The target is an alkaline proteinase inhibitor/outer membrane lipoprotein Omp19 domain-containing protein from Pseudomonadota.

Target sequence: MPTDAWVGQWNGPEGTFLKVAGSHGTYDLTLSNLDGPRSFKGTADGDTIRFERDGKPQVLRATNGEGTGMKWLADKTECLVVAPGEGFCRE

Starting minibinder: MEFIKKLDKEDVKEFLTIFIEQAETSEDFDSKEDYREIFQRLKKEHREIFGDEDEDAKKFLNYIHKRFMTSDKDELIEFLKELLKEFQ

Predicted starting complex, target first:
């Protein structure tokens, strides 16, 4: 599964982070924004991980720093993004 | 937005007024150090106004953070002023 490569920790600004655990298309996501850490179950769908947050479908995608929409991450090359402004990068 | 309306109106107005003033008086939003310093001061002000345990206030801070990360200075100030109008 391409998304197995996303296992690990991805860092955002101000101590925010996304932790991806699991394998073989089924993942545990820990998404720590400024309102605190939250856990979700994710399922691979091609080159994405889908999960549900507050009753709404969410999609985690790979992108570069510019694709996060976050000026603080624009120089990063390996990132995951949930929504504009909610991105996390390695390096 | 619903979490913001659950907060004390005068507290929200106080926080937004402080944030707008700090944004208008900052000379630069371009470096990571400037961003960190500005946002750290805002987190302190948020804690002083709302405390550490209000879940709606935490959601408010997170909402502001996302906008801070995706906006230049002028876009941020415009956003904050429009938001403040909802509480005038």
């Amino acid at each position: 599964m391409p998304t197995d490569a996303w296992v690990g920790q991805w860092n955002g600004p101000e101590g925010t982070f996304l932790k991806v655990a699991g394998s073989h298309g089924t993942y545990d996501l820990t998404l720590s924004n400024l309102d605190g850490p939250r856990s979700f179950k994710g399922t691979a769908d091609g080159d994405t991980i889908r999960f549900e947050r507050d009753g709404k479908p969410q999609v985690l995608r790979a992108t570069n720093g510019e694709g996060t929409g976050m000026k603080w991450l624009a120089d990063k090359t390996e990132c995951l993004v949930v929504a504009p402004g909610e991105g996390f990068c390695r390096e | 937005m619903e979490f913001i309306k659950k907060l004390d109106k005068e507290d929200v107005k106080e926080f937004l007024t402080i944030f707008i003033e700090q944004a208008e008086t900052s000379e630069d939003f371009d470096s990571k150090e400037d961003y960190r310093e500005i946002f750290q001061r805002l987190k302190k002000e948020h804690r002083e106004i709302f405390g550490d345990e209000d879940e709606d206030a935490k959601k408010f801070l997170n909402y502001i953070h996302k906008r801070f990360m995706t906006s230049d200075k002028d876009e941020l100030i415009e956003f904050l002023k429009e938001l403040l109008k909802e509480f005038q």

All structures and changes in binding described here are computed predictions, not measurements.

The first step pairs p.Phe29Ser, in a binder loop, with p.Phe39His, in helix 3, and is predicted to destabilize the complex. Phe29 has no lasting contact with the target, while Phe39 lies against the target's Glu14 and Leu34. A smaller, more polar histidine may cover that leucine less well, but the mutant cannot be placed reliably, so either mutation could be responsible.

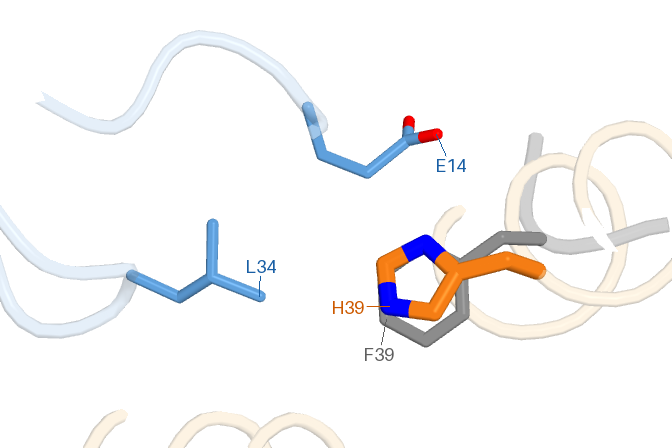
The p.Phe39His site beside target Glu14 and Leu34, with the old side chain gray, the new one orange and target residues blue. In every panel, a dashed line is a polar contact in that particular model; the description keeps to bonds found in a majority of the models.

With p.Asn62Thr, in helix 4, the binder is less likely to bind, by the model. Asn62 rests on the target's Leu34 and Asp35 and hydrogen-bonds to the Leu34 backbone. Threonine keeps that bond, packs against target Asn33, and bonds to both the backbone and side chain of Asp35. These contacts look favorable and do not explain the loss.

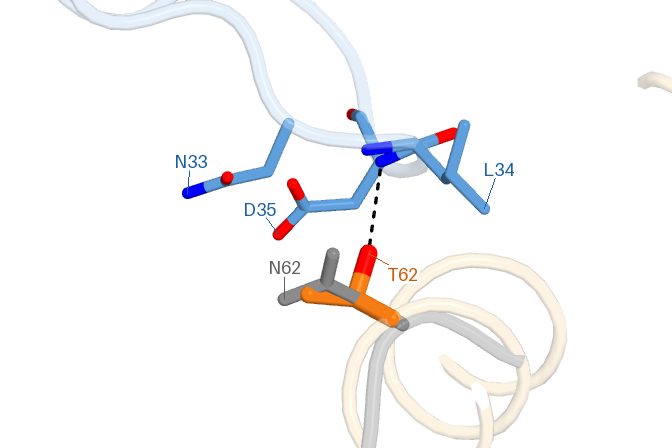
Binder p.Asn62Thr with target Asn33, Leu34 and Asp35.

Further along helix 4, p.Met69Ala leaves predicted stability essentially unchanged. Methionine touches the target's Pro13 and Met70, whereas alanine touches its Met70 and Trp72. Both make a backbone-to-backbone hydrogen bond with target Lys71, which suggests that the long side chain is dispensable. The starting design remains the current lead.

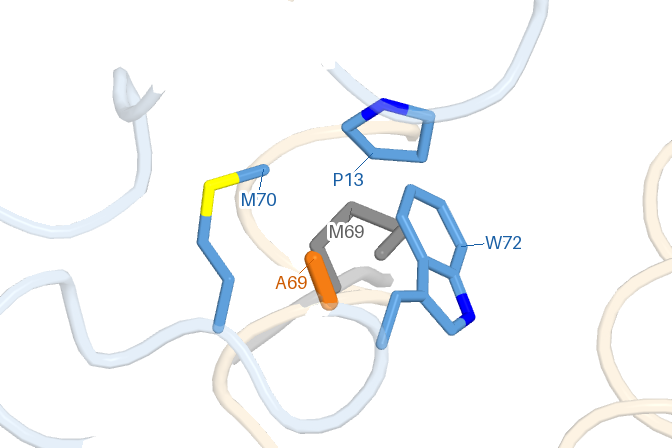
Binder p.Met69Ala with target Pro13, Met70 and Trp72.

Combining p.His65Leu in helix 4 with p.Phe87Val in helix 5 is predicted to destabilize the complex severely. His65 sits against the target's Glu14 and Leu34, and leucine has neither its flat ring nor its polar nitrogens. Phe87 is not a regular interface contact, though shrinking it could disturb the binder's own packing. No dependable bound structure emerges to distinguish these possibilities.

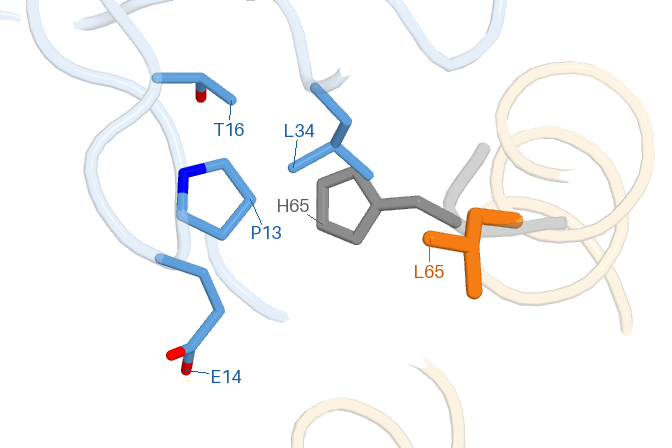
Binder p.His65Leu with target Pro13, Glu14, Thr16 and Leu34.

Next come p.Arg36Lys in helix 3 and p.Asn62Arg in helix 4, which together make binding much less likely, by the model. Arg36 only grazes the target's Glu14, and lysine preserves its charge. Asn62 fits closely against target Leu34 and Asp35, where a long arginine might not find room. That is only an inference, as the mutant's position on the target is uncertain.

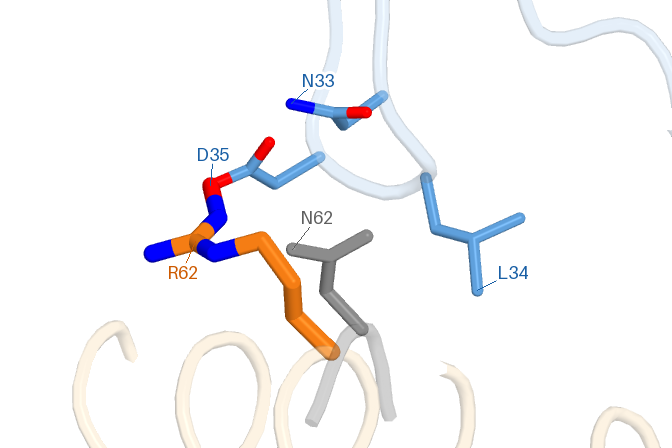
Binder p.Asn62Arg with target Asn33, Leu34 and Asp35.

Two helix 3 mutations, p.Phe39Leu and p.Gln40Leu, are predicted to destabilize the complex. Leu39 still meets the target's Glu14 and Leu34, but Leu40 cannot make glutamine's hydrogen bond to Glu14 and hardly reaches it. Binder Lys43 also loses its salt bridge to Glu14, His65 its packing there, and Met69 its backbone bond to target Lys71. New packing by binder Arg36 on Glu14 and Phe68 on target Trp72 apparently does not compensate for the lost polar contacts.

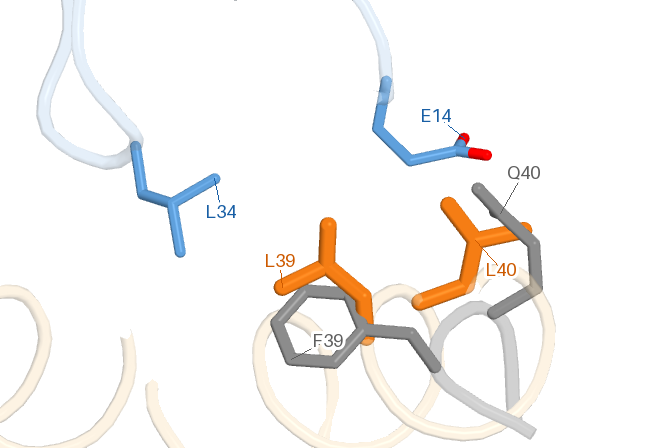
Binder p.Phe39Leu and p.Gln40Leu with target Glu14 and Leu34.

At the end of helix 4, p.Thr70Val is predicted to stabilize the complex. Threonine brushes the target's Gly69, Met70, Pro84 and Gly85. Valine, similar in shape but with a methyl in place of the hydroxyl, brushes these and target Thr68, and may suit the fairly nonpolar patch better. Binder Lys66 gains packing on Gly85, yet binder Met69 and Ser71 lose their backbone bonds to target Lys71, so the contacts only partly explain the gain. This design becomes the current lead.

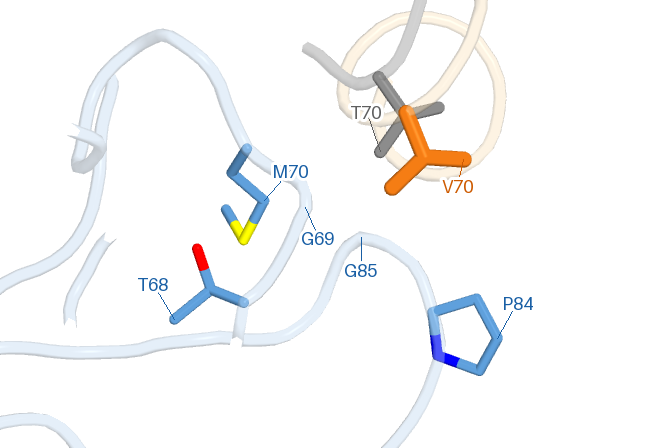
Binder p.Thr70Val with target Thr68, Gly69, Met70, Pro84 and Gly85.

Adding p.Gln40Tyr and p.Val70Gln gives a design that is less likely to bind, by the model. In helix 3, the hydrogen bond from Gln40 to the target's Glu14 disappears, and tyrosine finds no consistent partner. Gln70 packs against target Gly85 but gives up valine's light, broader contact. Both designs that replace Gln40 fare worse, although each carries another mutation.

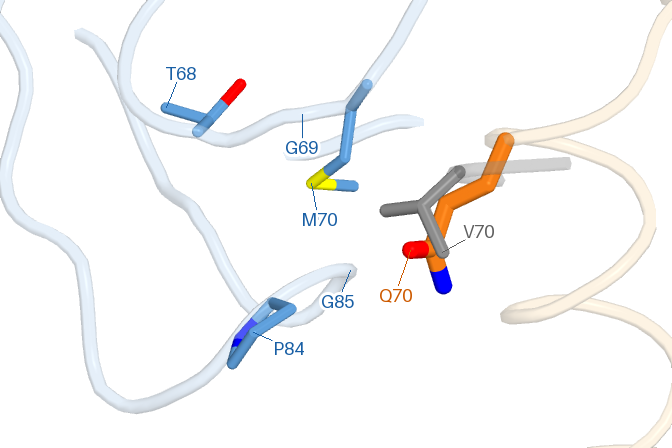
Binder p.Val70Gln with target Thr68, Gly69, Met70, Pro84 and Gly85.

A large predicted destabilization follows from p.Tyr35Trp with p.Phe39Lys, both in helix 3. In the current lead, Tyr35 lies against the target's Lys71 and Trp72, and Phe39 covers its Glu14 and Leu34. Tryptophan may crowd the first site, and lysine puts a charge beside a hydrophobic leucine at the second. The model finds no convincing arrangement for this pair, so neither explanation can be checked.

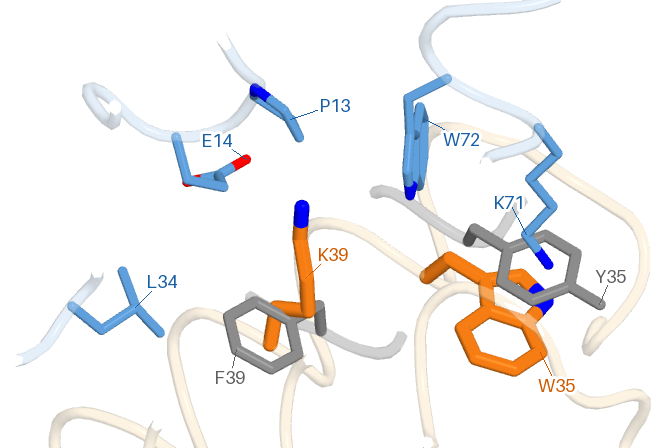
Binder p.Tyr35Trp and p.Phe39Lys with target Pro13, Glu14, Leu34, Lys71 and Trp72.

On its own, p.Lys43Val in helix 3 is predicted to destabilize the complex. Lysine forms a salt bridge with the target's Glu14, while the short, uncharged valine makes no sustained contact. Binder Leu61 also slips off target Leu34. This single mutation suggests that the reach and positive charge of Lys43 matter.

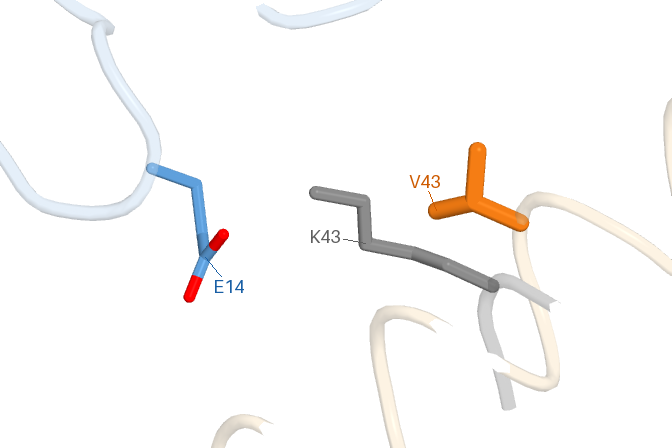
Binder p.Lys43Val with target Glu14.

The step combining p.Lys43Leu and p.Asn62Ala leaves the binder far less likely to bind, by the model. Leucine cannot form the salt bridge to the target's Glu14, and alanine has no polar side chain to offer the backbone of target Leu34. Removing a polar anchor from both helix 3 and helix 4 plausibly explains the result, though there is no reliable structure to inspect.

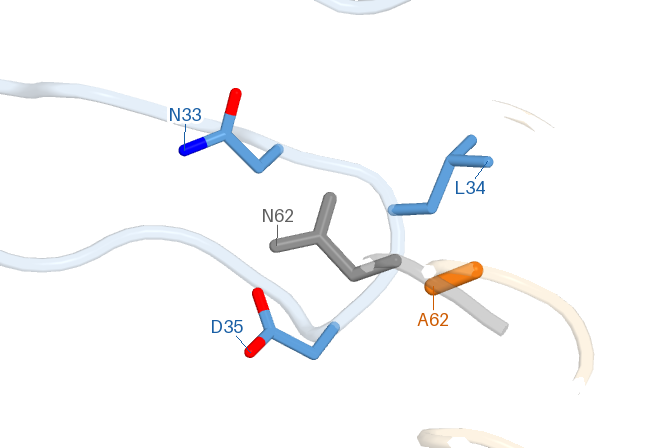
Binder p.Asn62Ala with target Asn33, Leu34 and Asp35.

Together, p.Tyr35Ser and p.Asn62Thr are predicted to stabilize the complex. Where tyrosine lay against the target's Lys71 and Trp72, serine keeps the Trp72 contact and adds a hydrogen bond to it. Thr62 again packs on target Asn33 and bonds to Leu34 and Asp35. Binder Phe68 now packs against Lys71, and both Phe68 and Met69 make backbone bonds with it, perhaps because the smaller serine lets helix 4 settle closer.

Thr62 was unfavorable in the starting design, so its value may depend on Ser35 or Val70, or serine may simply outweigh its cost. Both mutations are carried into the current lead.

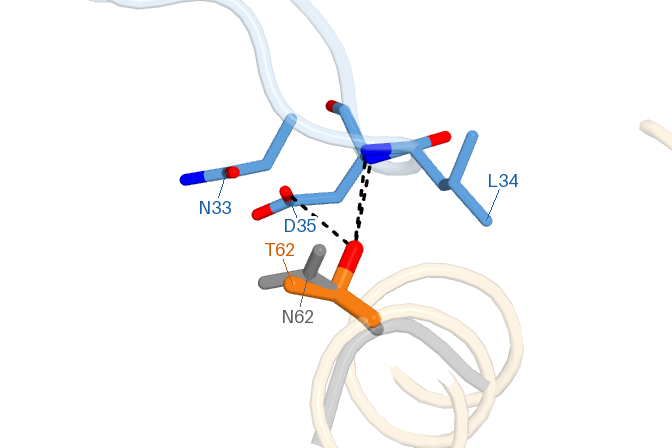
Binder p.Asn62Thr with target Asn33, Leu34 and Asp35.

In helix 4, p.Phe68Glu is predicted to destabilize the complex sharply. Phe68 packs against the target's Lys71 and Trp72 and has a backbone hydrogen bond to Lys71. Glutamate might seem a good partner for a lysine, but the mutant has no well-defined binding position. The hydrophobic ring probably provides packing that a charge cannot replace.

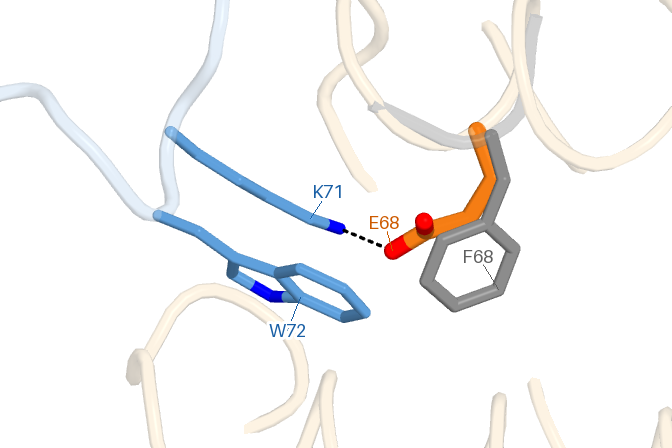
Binder p.Phe68Glu with target Lys71 and Trp72.

With p.Lys66His, also in helix 4, the design is about as likely to bind as before, by the model. Lysine forms a salt bridge with the target's Glu86 but sits near its positively charged Arg53. Histidine sheds both interactions, keeps the packing on target Gly85 and Glu86, and hydrogen-bonds to target Asn33. The gains and losses seem to cancel, and the current lead keeps Lys66.

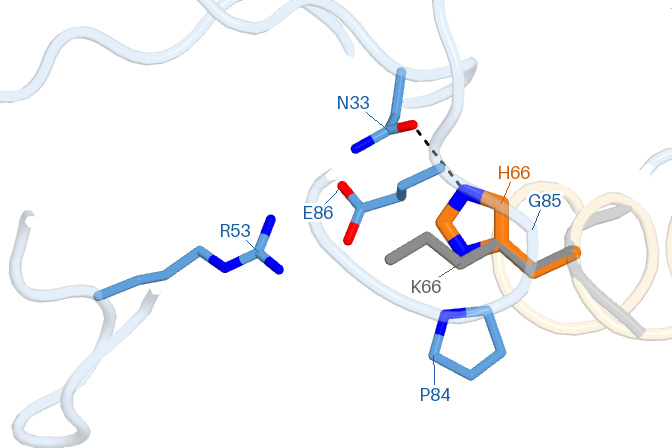
Binder p.Lys66His with target Asn33, Arg53, Pro84, Gly85 and Glu86.

The mutation p.Phe68Trp makes binding much less likely, by the model. Tryptophan only skims the target's Lys71, losing phenylalanine's backbone bond and its packing on target Trp72. Binder Asp30 gains a salt bridge to Lys71, but Thr62 loses hydrogen bonds to target Leu34 and Asp35, and binder Lys59 leaves Asp35. The larger ring seems to shift the binder. Taken with the glutamate result, this suggests that position 68 needs both the right size and a nonpolar surface.

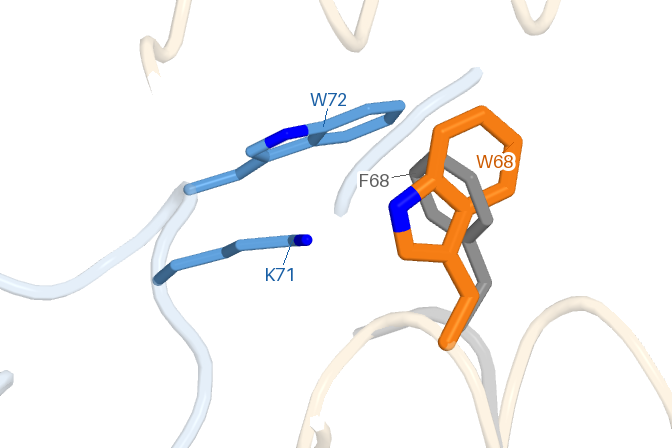
Binder p.Phe68Trp with target Lys71 and Trp72.

Pairing p.Arg36Lys in helix 3 with p.His65Tyr in helix 4 is predicted to stabilize the complex. Lys36 rests on the target's Trp72, just as arginine does in the current lead. Tyr65 keeps histidine's packing on target Pro13, Glu14 and Leu34, extends it to Thr16, and hydrogen-bonds to Thr16 and the Pro13 backbone. A longer ring with a polar tip seems well suited here, although tyrosine is never tested alone. This design becomes the current lead.

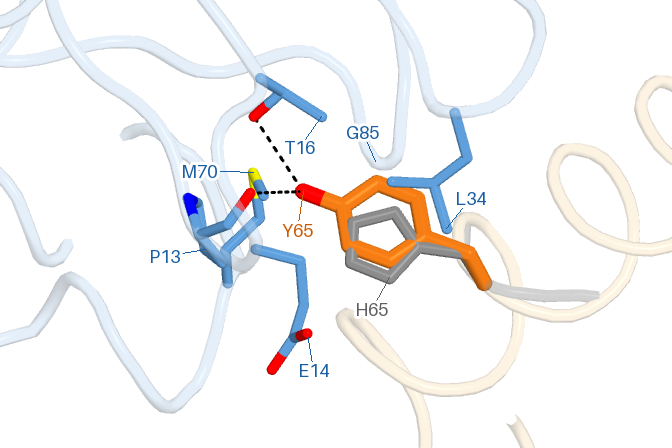
Binder p.His65Tyr with target Pro13, Glu14, Thr16, Leu34, Met70 and Gly85.

The helix 4 mutation p.Arg67Lys has no appreciable effect on predicted stability. Neither side chain stays in contact with the target, and the charge is conserved, so the current lead retains Arg67.

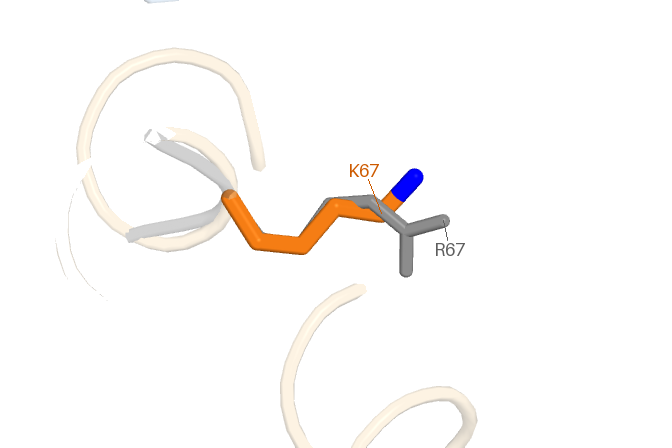
Binder p.Arg67Lys, with no target residue close enough to be drawn.

The best design overall carries p.Tyr35Ser, p.Arg36Lys, p.Asn62Thr, p.His65Tyr and p.Thr70Val. By the model, it is far more likely to bind than the starting design, and its interface is predicted with confidence.

Final sequence: MEFIKKLDKEDVKEFLTIFIEQAETSEDFDSKEDSKEIFQRLKKEHREIFGDEDEDAKKFLTYIYKRFMVSDKDELIEFLKELLKEFQ

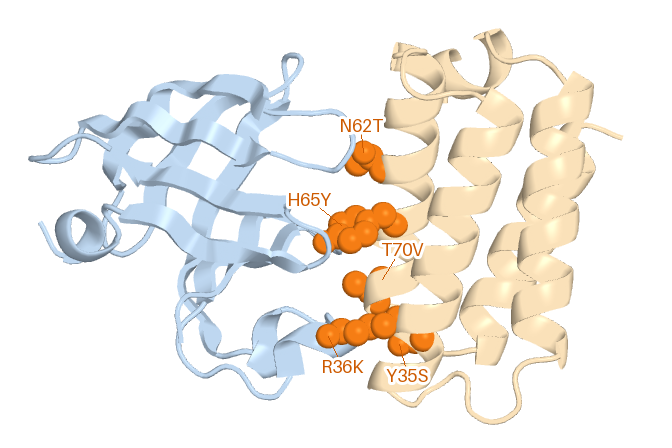
The final complex, with the target pale blue, the binder pale orange and side chains that differ from the start as orange spheres.

For this target, the predictions favor a binder whose helices 3 and 4 engage the loops around Glu14, Leu34 and Asp35, along with the helical Lys71 and Trp72. Target Glu14 is best served by a positive side chain at binder position 43 and a hydrogen-bonding one at 40, with Phe39 covering the neighboring Leu34. Tyrosine at binder position 65 combines ring packing with hydrogen bonds to target Pro13 and Thr16. A compact polar residue at 62 fits the target's Leu34 backbone, with threonine favored only in combination.

Around target Lys71 and Trp72, the predictions favor phenylalanine at binder position 68 and, alongside Thr62, a small serine at 35. Nonpolar valine is preferred at binder position 70, while 66, 67 and 69 tolerate the replacements tried. They argue against removing the polar partners of target Glu14, or putting a negative charge or a larger ring at binder position 68. Less certainly, since the evidence comes from paired mutations, they also disfavor replacing Phe39, enlarging position 35, or using arginine or alanine at 62.